# Substitutions in a minibinder against an HU family DNA-binding protein

Target, an HU family DNA-binding protein from a Chloroflexota bacterium: MAQITKDDIASKLRDRAEISLAEARGEVTWLFDTISDALRSGNEIRVHGFGTFKTAQRAARVGRNPQTGEAVQVPARRVVRFTPSTILRQALASKSSRTSGAKKTAAKKSAKKTARR

Starting design, a minibinder of 94 residues: GGSVLELIAALFRAASEGNPIIRMALLSISIHILMKAYKKDPENRKQYKKFLKKNLEILKSLIEDEEVQKQLSDRTKRRVKKTIKKAEKFLKEN

Predicted complex (target, then binder):
Amino acid sequence: MAQITKDDIASKLRDRAEISLAEARGEVTWLFDTISDALRSGNEIRVHGFGTFKTAQRAARVGRNPQTGEAVQVPARRVVRFTPSTILRQALASKSSRTSGAKKTAAKKSAKKTARR
Amino acid sequence: GGSVLELIAALFRAASEGNPIIRMALLSISIHILMKAYKKDPENRKQYKKFLKKNLEILKSLIEDEEVQKQLSDRTKRRVKKTIKKAEKFLKEN
């Protein structure tokens, strides 16, 4: 249900960085404005440990209104695509598929040892 | 204290590769945080100063790259250069 906003991110930065909320808001806003400006200029933005933002050109096509099913002309346009890093993908897959299903309290132990290293 | 240092390390790792524009933004954020932490936490001053010098050195190298400069808005250039100036002055005074 929760929708995380820039203000929510700024509050966490405030706490971790031990700066004022106003300062944290300024830094968060500047970070996202910088990303936006770079994408508008045609740059790919790779953020280590998180993922890569890039633009792609979408050709004109005929689409459908998902509410009515009616055909809709979709003009050519630039879009933004995000590709998660391997680190992020692994974190999401590990927690959703295994933690909730496989080793629950299974946890009882042995497994918890992370059979991995 | 240690929370700030952990955040700085994470920001530095995030800025270790990738698009130079995002790297400069992250380094600039780290520099602002480090200067504040240095003043507030005498116990870790050596470590804050060490990170500050390291982040500043990389930020200066990035902003002086001609190809990077072509990609930046004037406002972003001014803000990064202002950050560098403040950090250099801070290091001379501390």

The target site combined a helical surface, including Arg16, Ala17, Glu27, Trp30 and Ile35, with a strand running from Ile45 to Val47. Nearby loops contributed Glu18, Ile19, Asn43, Glu44 and His48. The binder met this site mainly through helices 1 and 2, the loop between them, and helix 5.

All structures were modeled, and every statement about binding is a prediction computed from a modeled interface, not a measurement. Each trial was compared with the working design, the best one up to that point.

## Trial 1: p.Val4Ala and p.Ile29Leu

Binder Val4, in helix 1, rested against target Ala17 and Glu18, while binder Ile29, in helix 2, lay on target Glu27 and Trp30. The variant ranked far lower and could not be placed reliably on the target. Reduced or reshaped nonpolar contact may have been responsible, but there was no dependable structure to show it.

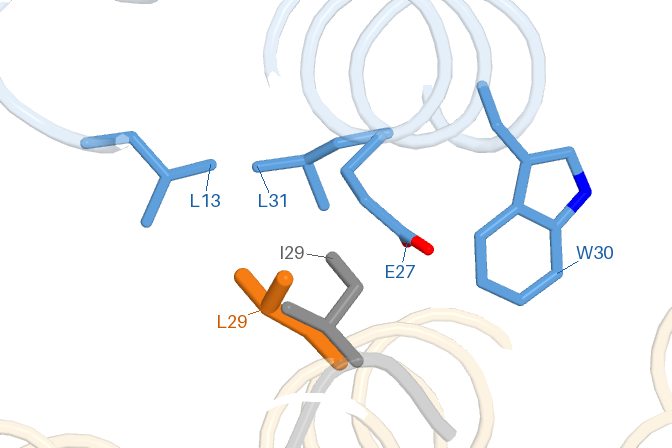
Binder p.Ile29Leu near target Glu27 and Trp30, with the old side chain gray, the new one orange and target residues blue. Dashes in these pictures mark polar contacts in a single prediction; a bond that most other predictions lack is treated as absent in the text.

## Trial 2: p.His32Glu and p.Arg79Trp

Binder His32, in helix 2, only grazed target Glu27. Binder Arg79, in helix 5, formed a salt bridge with that glutamate and leaned on target Trp30. The pair was predicted to be strongly deleterious, and the binding mode became uncertain. Removing a positive partner of Glu27 while adding a negative neighbor could have made this region repulsive.

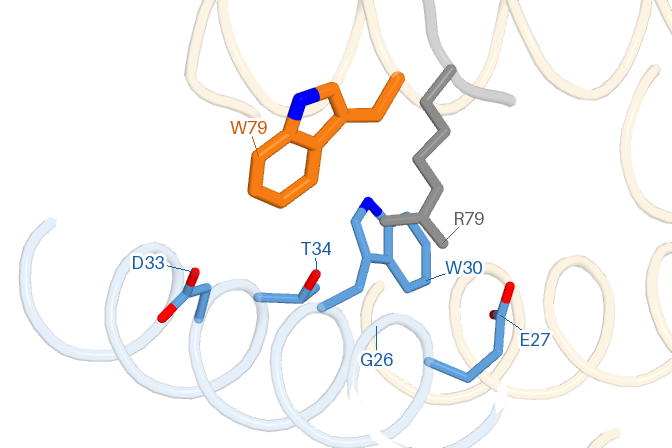
Binder p.Arg79Trp beside target Glu27 and Trp30.

## Trial 3: p.Lys36Arg and p.Arg79Leu

In helix 2, binder Lys36 contacted target Ile19 and paired with target Glu23, while binder Arg79 bridged to target Glu27. These substitutions were expected to reduce affinity sharply, and no trustworthy complex emerged. Arginine retains lysine's charge but has a broader tip, and leucine cannot form a salt bridge; their separate effects remained unknown.

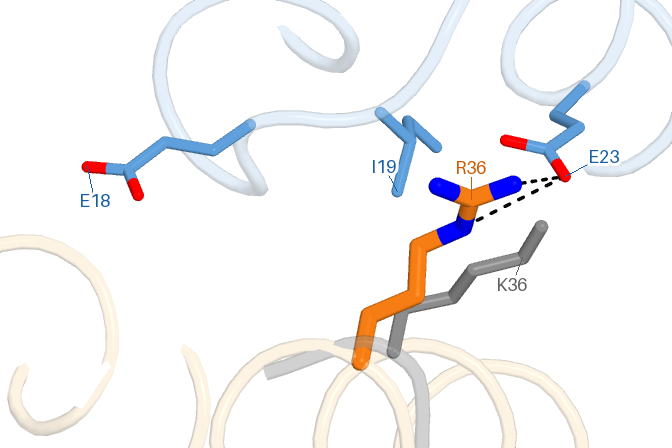
Binder p.Lys36Arg with target Glu18, Ile19 and Glu23.

## Trial 4: p.Ile29Arg and p.Lys36Arg

Both positions lay in binder helix 2, with Ile29 against target Glu27 and Trp30, and Lys36 against target Ile19 and Glu23. The design ranked far lower, with its placement in doubt. A long, charged arginine may have fitted poorly where isoleucine had been, although the change at 36 could also have contributed.

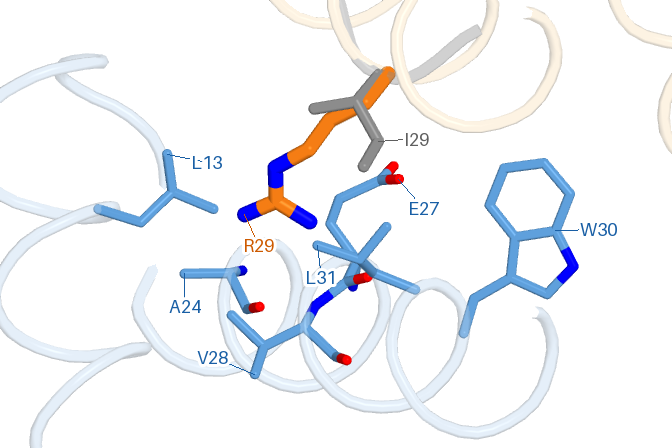
Binder p.Ile29Arg, overlaid on the earlier design's pose, near target Leu13, Glu27, Trp30 and Leu31.

## Trial 5: p.Lys36Asp and p.Lys40Glu

Binder Lys36 paired with target Glu23, and binder Lys40, further along helix 2, hydrogen-bonded to the backbone of target Glu18. Reversing both charges was predicted to diminish binding greatly. The model settled on no reliable arrangement, plausibly because acidic side chains now faced an acidic patch.

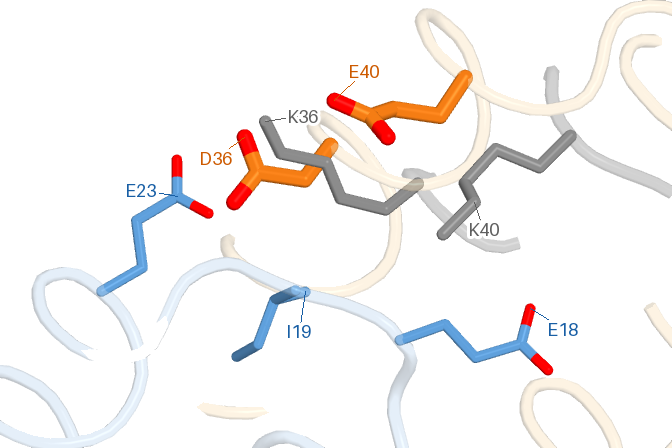
Binder p.Lys36Asp and p.Lys40Glu facing target Glu18, Ile19 and Glu23.

## Trial 6: p.Asn19His and p.Ile29Leu

Binder Asn19, in the loop after helix 1, hydrogen-bonded to the backbone of target Glu44 and touched target Ile45. Binder Ile29 lay on target Glu27 and Trp30. This variant ranked lower, so the starting sequence remained the working design.

His19 contacted target Asn43 and Ile45 and made a backbone hydrogen bond with Arg46, but lacked the bond to Glu44. Leu29 touched Glu27 but no longer Trp30. Losing contact with that large aromatic ring was a plausible cost, though neither substitution was isolated.

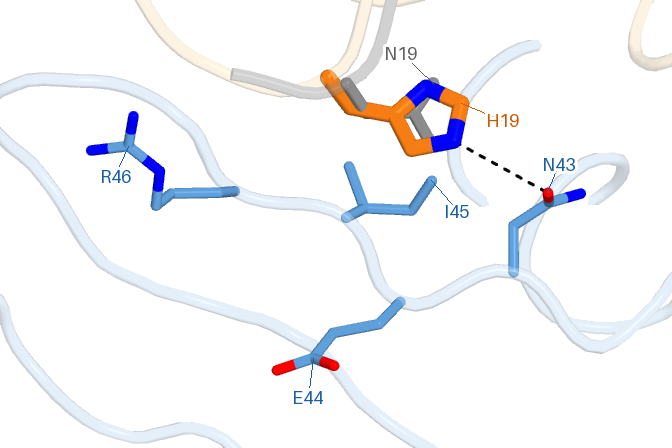
Binder p.Asn19His alongside target Asn43, Glu44, Ile45 and Arg46.

## Trial 7: p.Glu17Leu and p.Gly18Ser

Binder Glu17, at the end of helix 1, made a salt bridge with target Arg46 and both touched and hydrogen-bonded to target His48. Binder Gly18, in the loop, only brushed Arg46. The pair was predicted to boost binding, and the variant became the working design.

Leu17 lay against His48 and hydrogen-bonded through its backbone to Arg46, while Ser18 bonded to the His48 backbone. Elsewhere, binder Ile21, Ala25 and Gln71 gained contacts with target Ile45, Trp30 and Asn43, respectively. Closer seating along the strand may have outweighed the lost salt bridge, whose value would be limited if exposed to water.

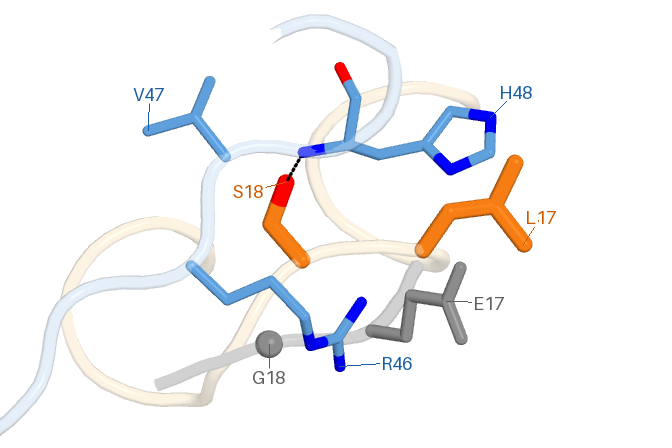
Binder p.Glu17Leu and p.Gly18Ser next to target Arg46, Val47 and His48.

## Trial 8: p.Leu17Gln and p.Gln71Lys

Binder Leu17 contacted target Arg46 and His48, and binder Gln71, in helix 4, rested on target Asn43 with a backbone hydrogen bond. The substitutions were predicted to be neutral and were not kept. Both new residues preserved those contacts, and Gln17 added a hydrogen bond to His48. That bond may have merely replaced one with water.

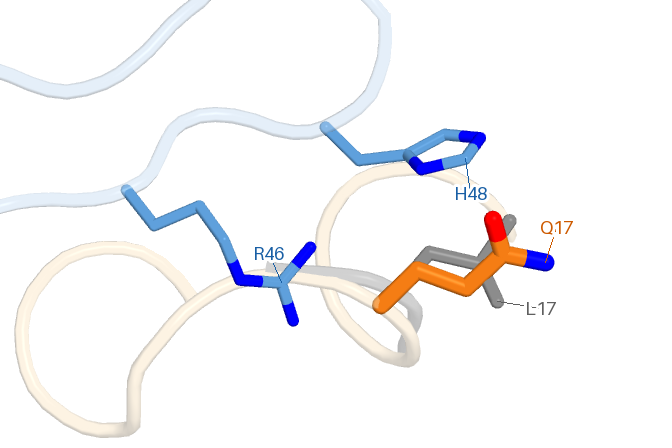
Binder p.Leu17Gln with target Arg46 and His48.

## Trial 9: p.Val4Ile and p.Ile22Val

Binder Val4 touched target Ala17 and Glu18, while binder Ile22, in helix 2, nestled among target Ile35, Ile45 and Val47. The ranking hardly moved, and the working design stood. Ile4 kept valine's partners, whereas the shorter Val22 reached only Val47. Either the lost contacts mattered little or the larger Ile4 offset them.

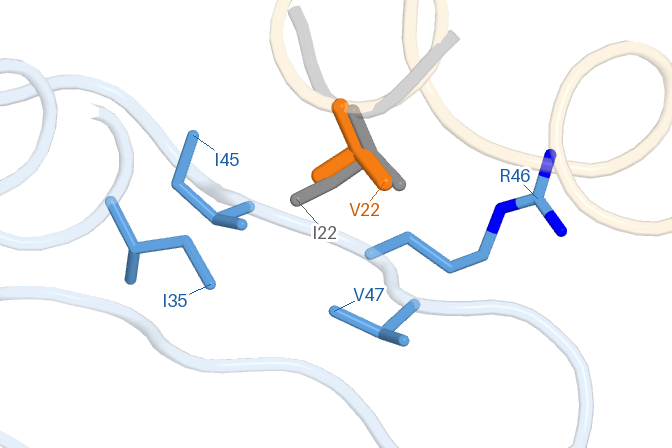
Binder p.Ile22Val among target Ile35, Ile45 and Val47.

## Trial 10: p.Leu17Gln and p.Ser28Met

Binder Leu17 sat by target Arg46 and His48, and binder Ser28, in helix 2, touched target Trp30. Affinity was expected to stay about the same, and neither change was retained.

Gln17 again bonded to His48, and Met28 lay on Trp30. Binder Gly1 and Met24 gained contacts with target Glu18 and Trp30, respectively. However, binder Ile21 left target Ala38 and Asn43, and binder Ser73 lost its hydrogen bond to target Asp37. The gains and losses may have canceled.

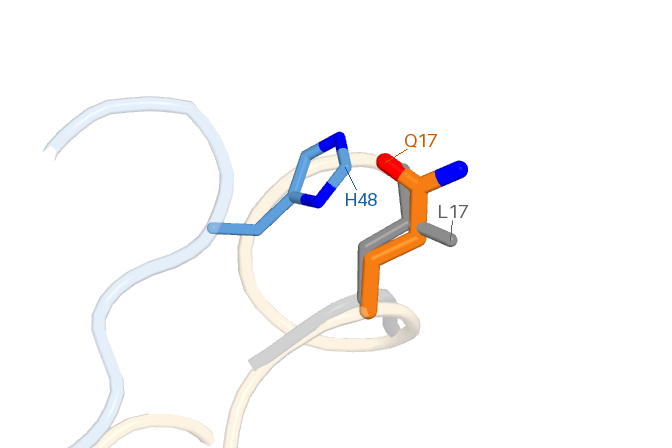
Binder p.Leu17Gln beside target His48.

## Trial 11: p.Leu7Ala and p.Ile22Leu

Binder Leu7, in helix 1, covered target Arg16 and Ala17, and binder Ile22 met target Ile35, Ile45 and Val47. The combination was predicted to be deleterious and was dropped.

Ala7 lost Ala17, and Leu22 lost Ile45. Although binder Ser3 gained a bond to the target Arg16 backbone, hydrogen bonds from binder Ser18, Asn19 and Ala25 to target His48, Arg46 and Trp30 disappeared. Since Val22 had been tolerated with fewer contacts, the cost more likely came from trimming Leu7 or from leucine's shape displacing the nearby loop.

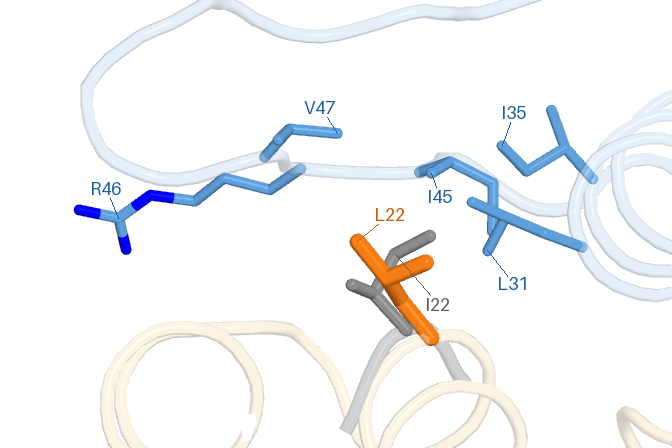
Binder p.Ile22Leu surrounded by target Leu31, Ile35, Ile45 and Val47.

## Trial 12: p.Gln71Lys and p.Arg79Ala

Binder Gln71 contacted target Asn43. In this working design, binder Arg79 touched target Trp30 without a salt bridge to Glu27. The variant ranked about level and was set aside. Lys71 and Ala79 kept the same partners, and binder Ser3 gained a bond to the target Arg16 backbone. Arginine thus appeared dispensable at 79 in this background.

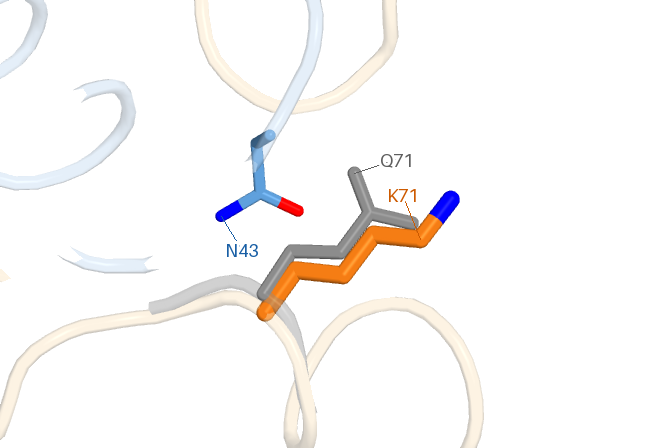
Binder p.Gln71Lys next to target Asn43.

## Trial 13: p.Ser3Phe and p.Glu6Gln

Near the start of binder helix 1, Ser3 skimmed target Arg16 and Glu18, and Glu6 skimmed Arg16. No appreciable change in binding was predicted, leaving the working design in place. Phe3 and Gln6 were just as marginal, so the added ring apparently found little surface to bury against.

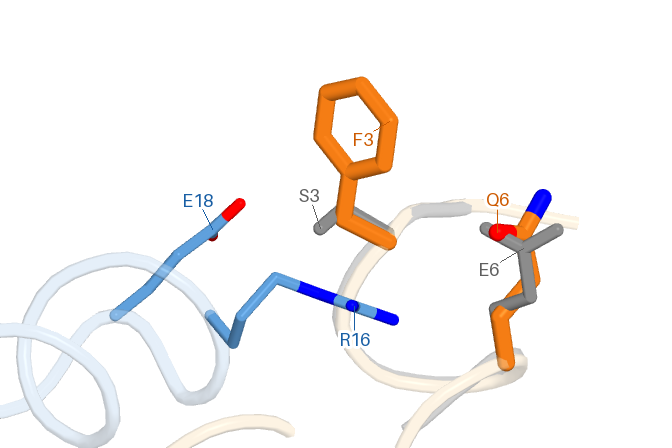
Binder p.Ser3Phe and p.Glu6Gln near target Arg16 and Glu18.

## Trial 14: p.Asn19Gly and p.Arg75Ser

Binder Asn19 contacted target Glu44 and Ile45 and by now shared a backbone hydrogen bond with target Arg46. Binder Arg75, in helix 5, formed salt bridges with target Asp33 and Asp37 but lay near the like-charged target Arg40. The substitutions were expected to enhance affinity, and both entered the working design.

Gly19 kept only the backbone bond to Arg46, and Ser75 scarcely reached Asp37. Binder Ile21 lost contact with target Asn43, binder Thr76 left target Trp30, and binder Ala25 lost its hydrogen bond to Trp30. These losses did not explain the improvement. Glycine may have eased loop strain, or serine may have relieved repulsion from Arg40.

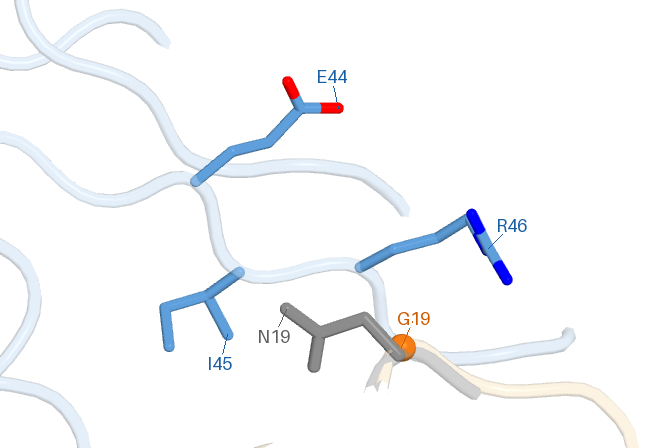
Binder p.Asn19Gly along target Glu44, Ile45 and Arg46.

## Trial 15: p.Lys40Glu and p.Arg79Tyr

Binder Lys40 bonded to the target Glu18 backbone, and binder Arg79 touched target Trp30 and once more bridged to Glu27. The pair was predicted to be neutral and was not adopted. Glu40 had little contact with Glu18, and Tyr79 retained only Trp30. Neither polar link seemed essential. This cast suspicion on p.Lys36Asp in trial 5, although the background had since changed.

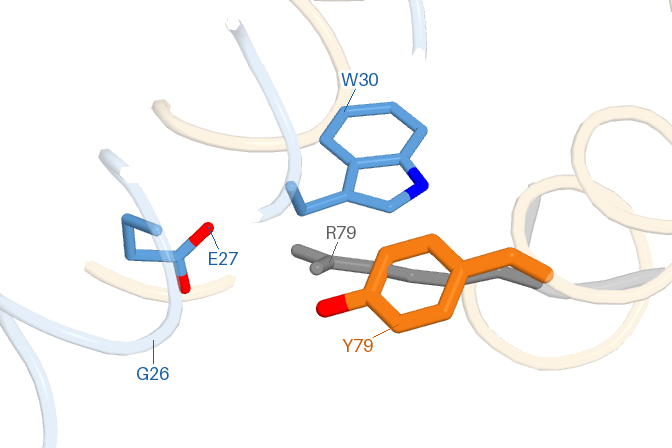
Binder p.Arg79Tyr by target Gly26, Glu27 and Trp30.

## Trial 16: p.Ser73Glu and p.Arg79Lys

Binder Ser73, in the loop before helix 5, touched and hydrogen-bonded to target Asp37, while binder Arg79 engaged target Glu27 and Trp30. The variant ranked much the same and was not carried forward. Glu73 still touched Asp37 but bonded to target Ser41, perhaps an even exchange. Lys79 stayed on Trp30 without the salt bridge.

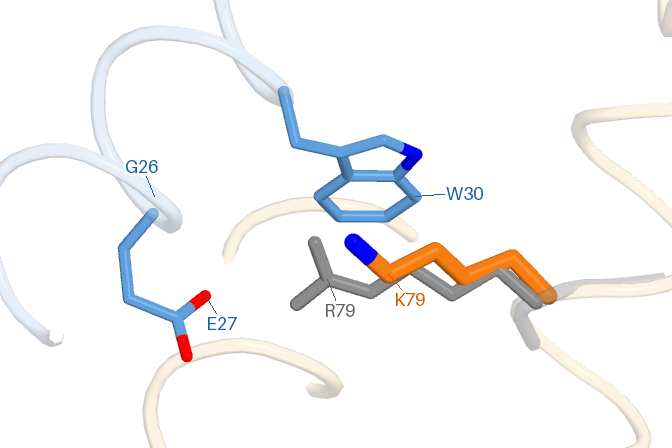
Binder p.Arg79Lys near target Gly26, Glu27 and Trp30.

## Trial 17: p.Ser18Leu and p.Arg79Lys

Binder Ser18 hydrogen-bonded to the target His48 backbone, and binder Arg79 met target Glu27 and Trp30. A large drop in affinity was predicted, and the working design was unchanged.

Leu18 touched target Val47 but, lacking a hydroxyl, lost the bond to His48. Binder Gly19 also lost its backbone bond to target Arg46, and binder Ile22 left Val47. Lys79 contacted only Trp30, as in the neutral trial 16, so the likelier cause was bulky leucine prying the loop off the strand.

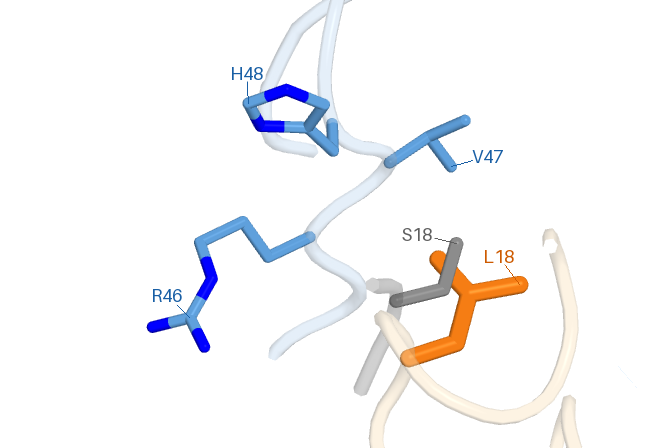
Binder p.Ser18Leu against target Arg46, Val47 and His48.

## Trial 18: p.Glu6Val and p.Ala14Gln

In binder helix 1, Glu6 lay at the fringe of target Arg16, and Ala14 only just reached target His48. The ranking was essentially unchanged, and neither substitution was kept. Val6 remained peripheral, Gln14 bonded to the His48 backbone, and binder Ser3 gained a bond to target Glu18. Competition with water may have left these bonds little net value.

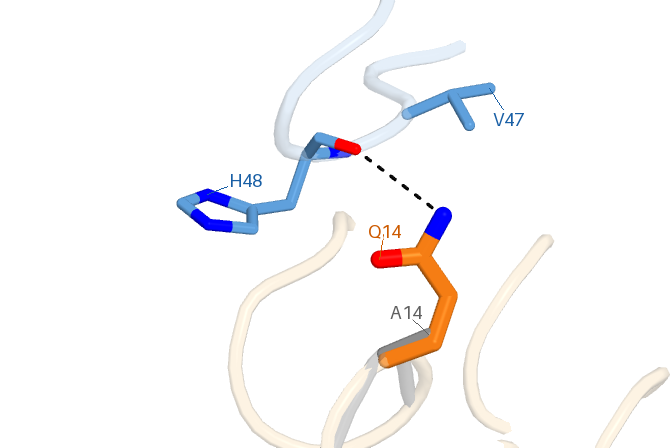
Binder p.Ala14Gln beside target Val47 and His48.

## The final design

The best design came from trial 14 and carried p.Glu17Leu, p.Gly18Ser, p.Asn19Gly and p.Arg75Ser. It ranked far higher than the starting design, and its interface was predicted with confidence.

Final sequence: GGSVLELIAALFRAASLSGPIIRMALLSISIHILMKAYKKDPENRKQYKKFLKKNLEILKSLIEDEEVQKQLSDSTKRRVKKTIKKAEKFLKEN

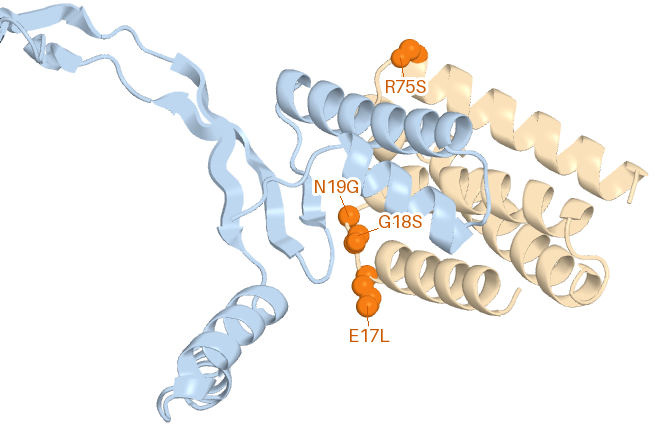
The final complex, with the target pale blue, the binder pale orange and side chains that differ from the start as orange spheres.

## What the predictions favored for this target

The predictions favored a compact binder loop lying along target Ile45 to His48, with a small hydrogen-bonding serine at 18 and a backbone bond to Arg46 from position 19, where the best design had glycine. Leucine and glutamine both suited position 17. Serine at 75 accompanied a gain, but because substitutions came in pairs, individual contributions remained inferences.

Nonpolar binder side chains carried much of the remaining modeled interface. Val4 and Leu7 covered target Ala17 and its neighbors, Ile21 and Ile22 met target Ile45 and the surrounding nonpolar patch, and Ile29 joined Met24, Ala25, Ser28, Arg79 and Val80 around target Trp30. Valine and isoleucine both appeared acceptable at 4 and 22. Binder Lys36 complemented target Glu23, whereas positions 3, 6, 14, 40, 71, 73 and 79 each tolerated change in later backgrounds.

The predictions argued against bulk at binder position 18, alanine at 4 or 7, leucine at 22, replacing Ile29 or Lys36, and an acid at 32 facing target Glu27, though each was tried only alongside another change. Extra hydrogen bonds at the rim brought no evident predicted gain, so preserving the loop's fit and the nonpolar contacts appeared to matter more.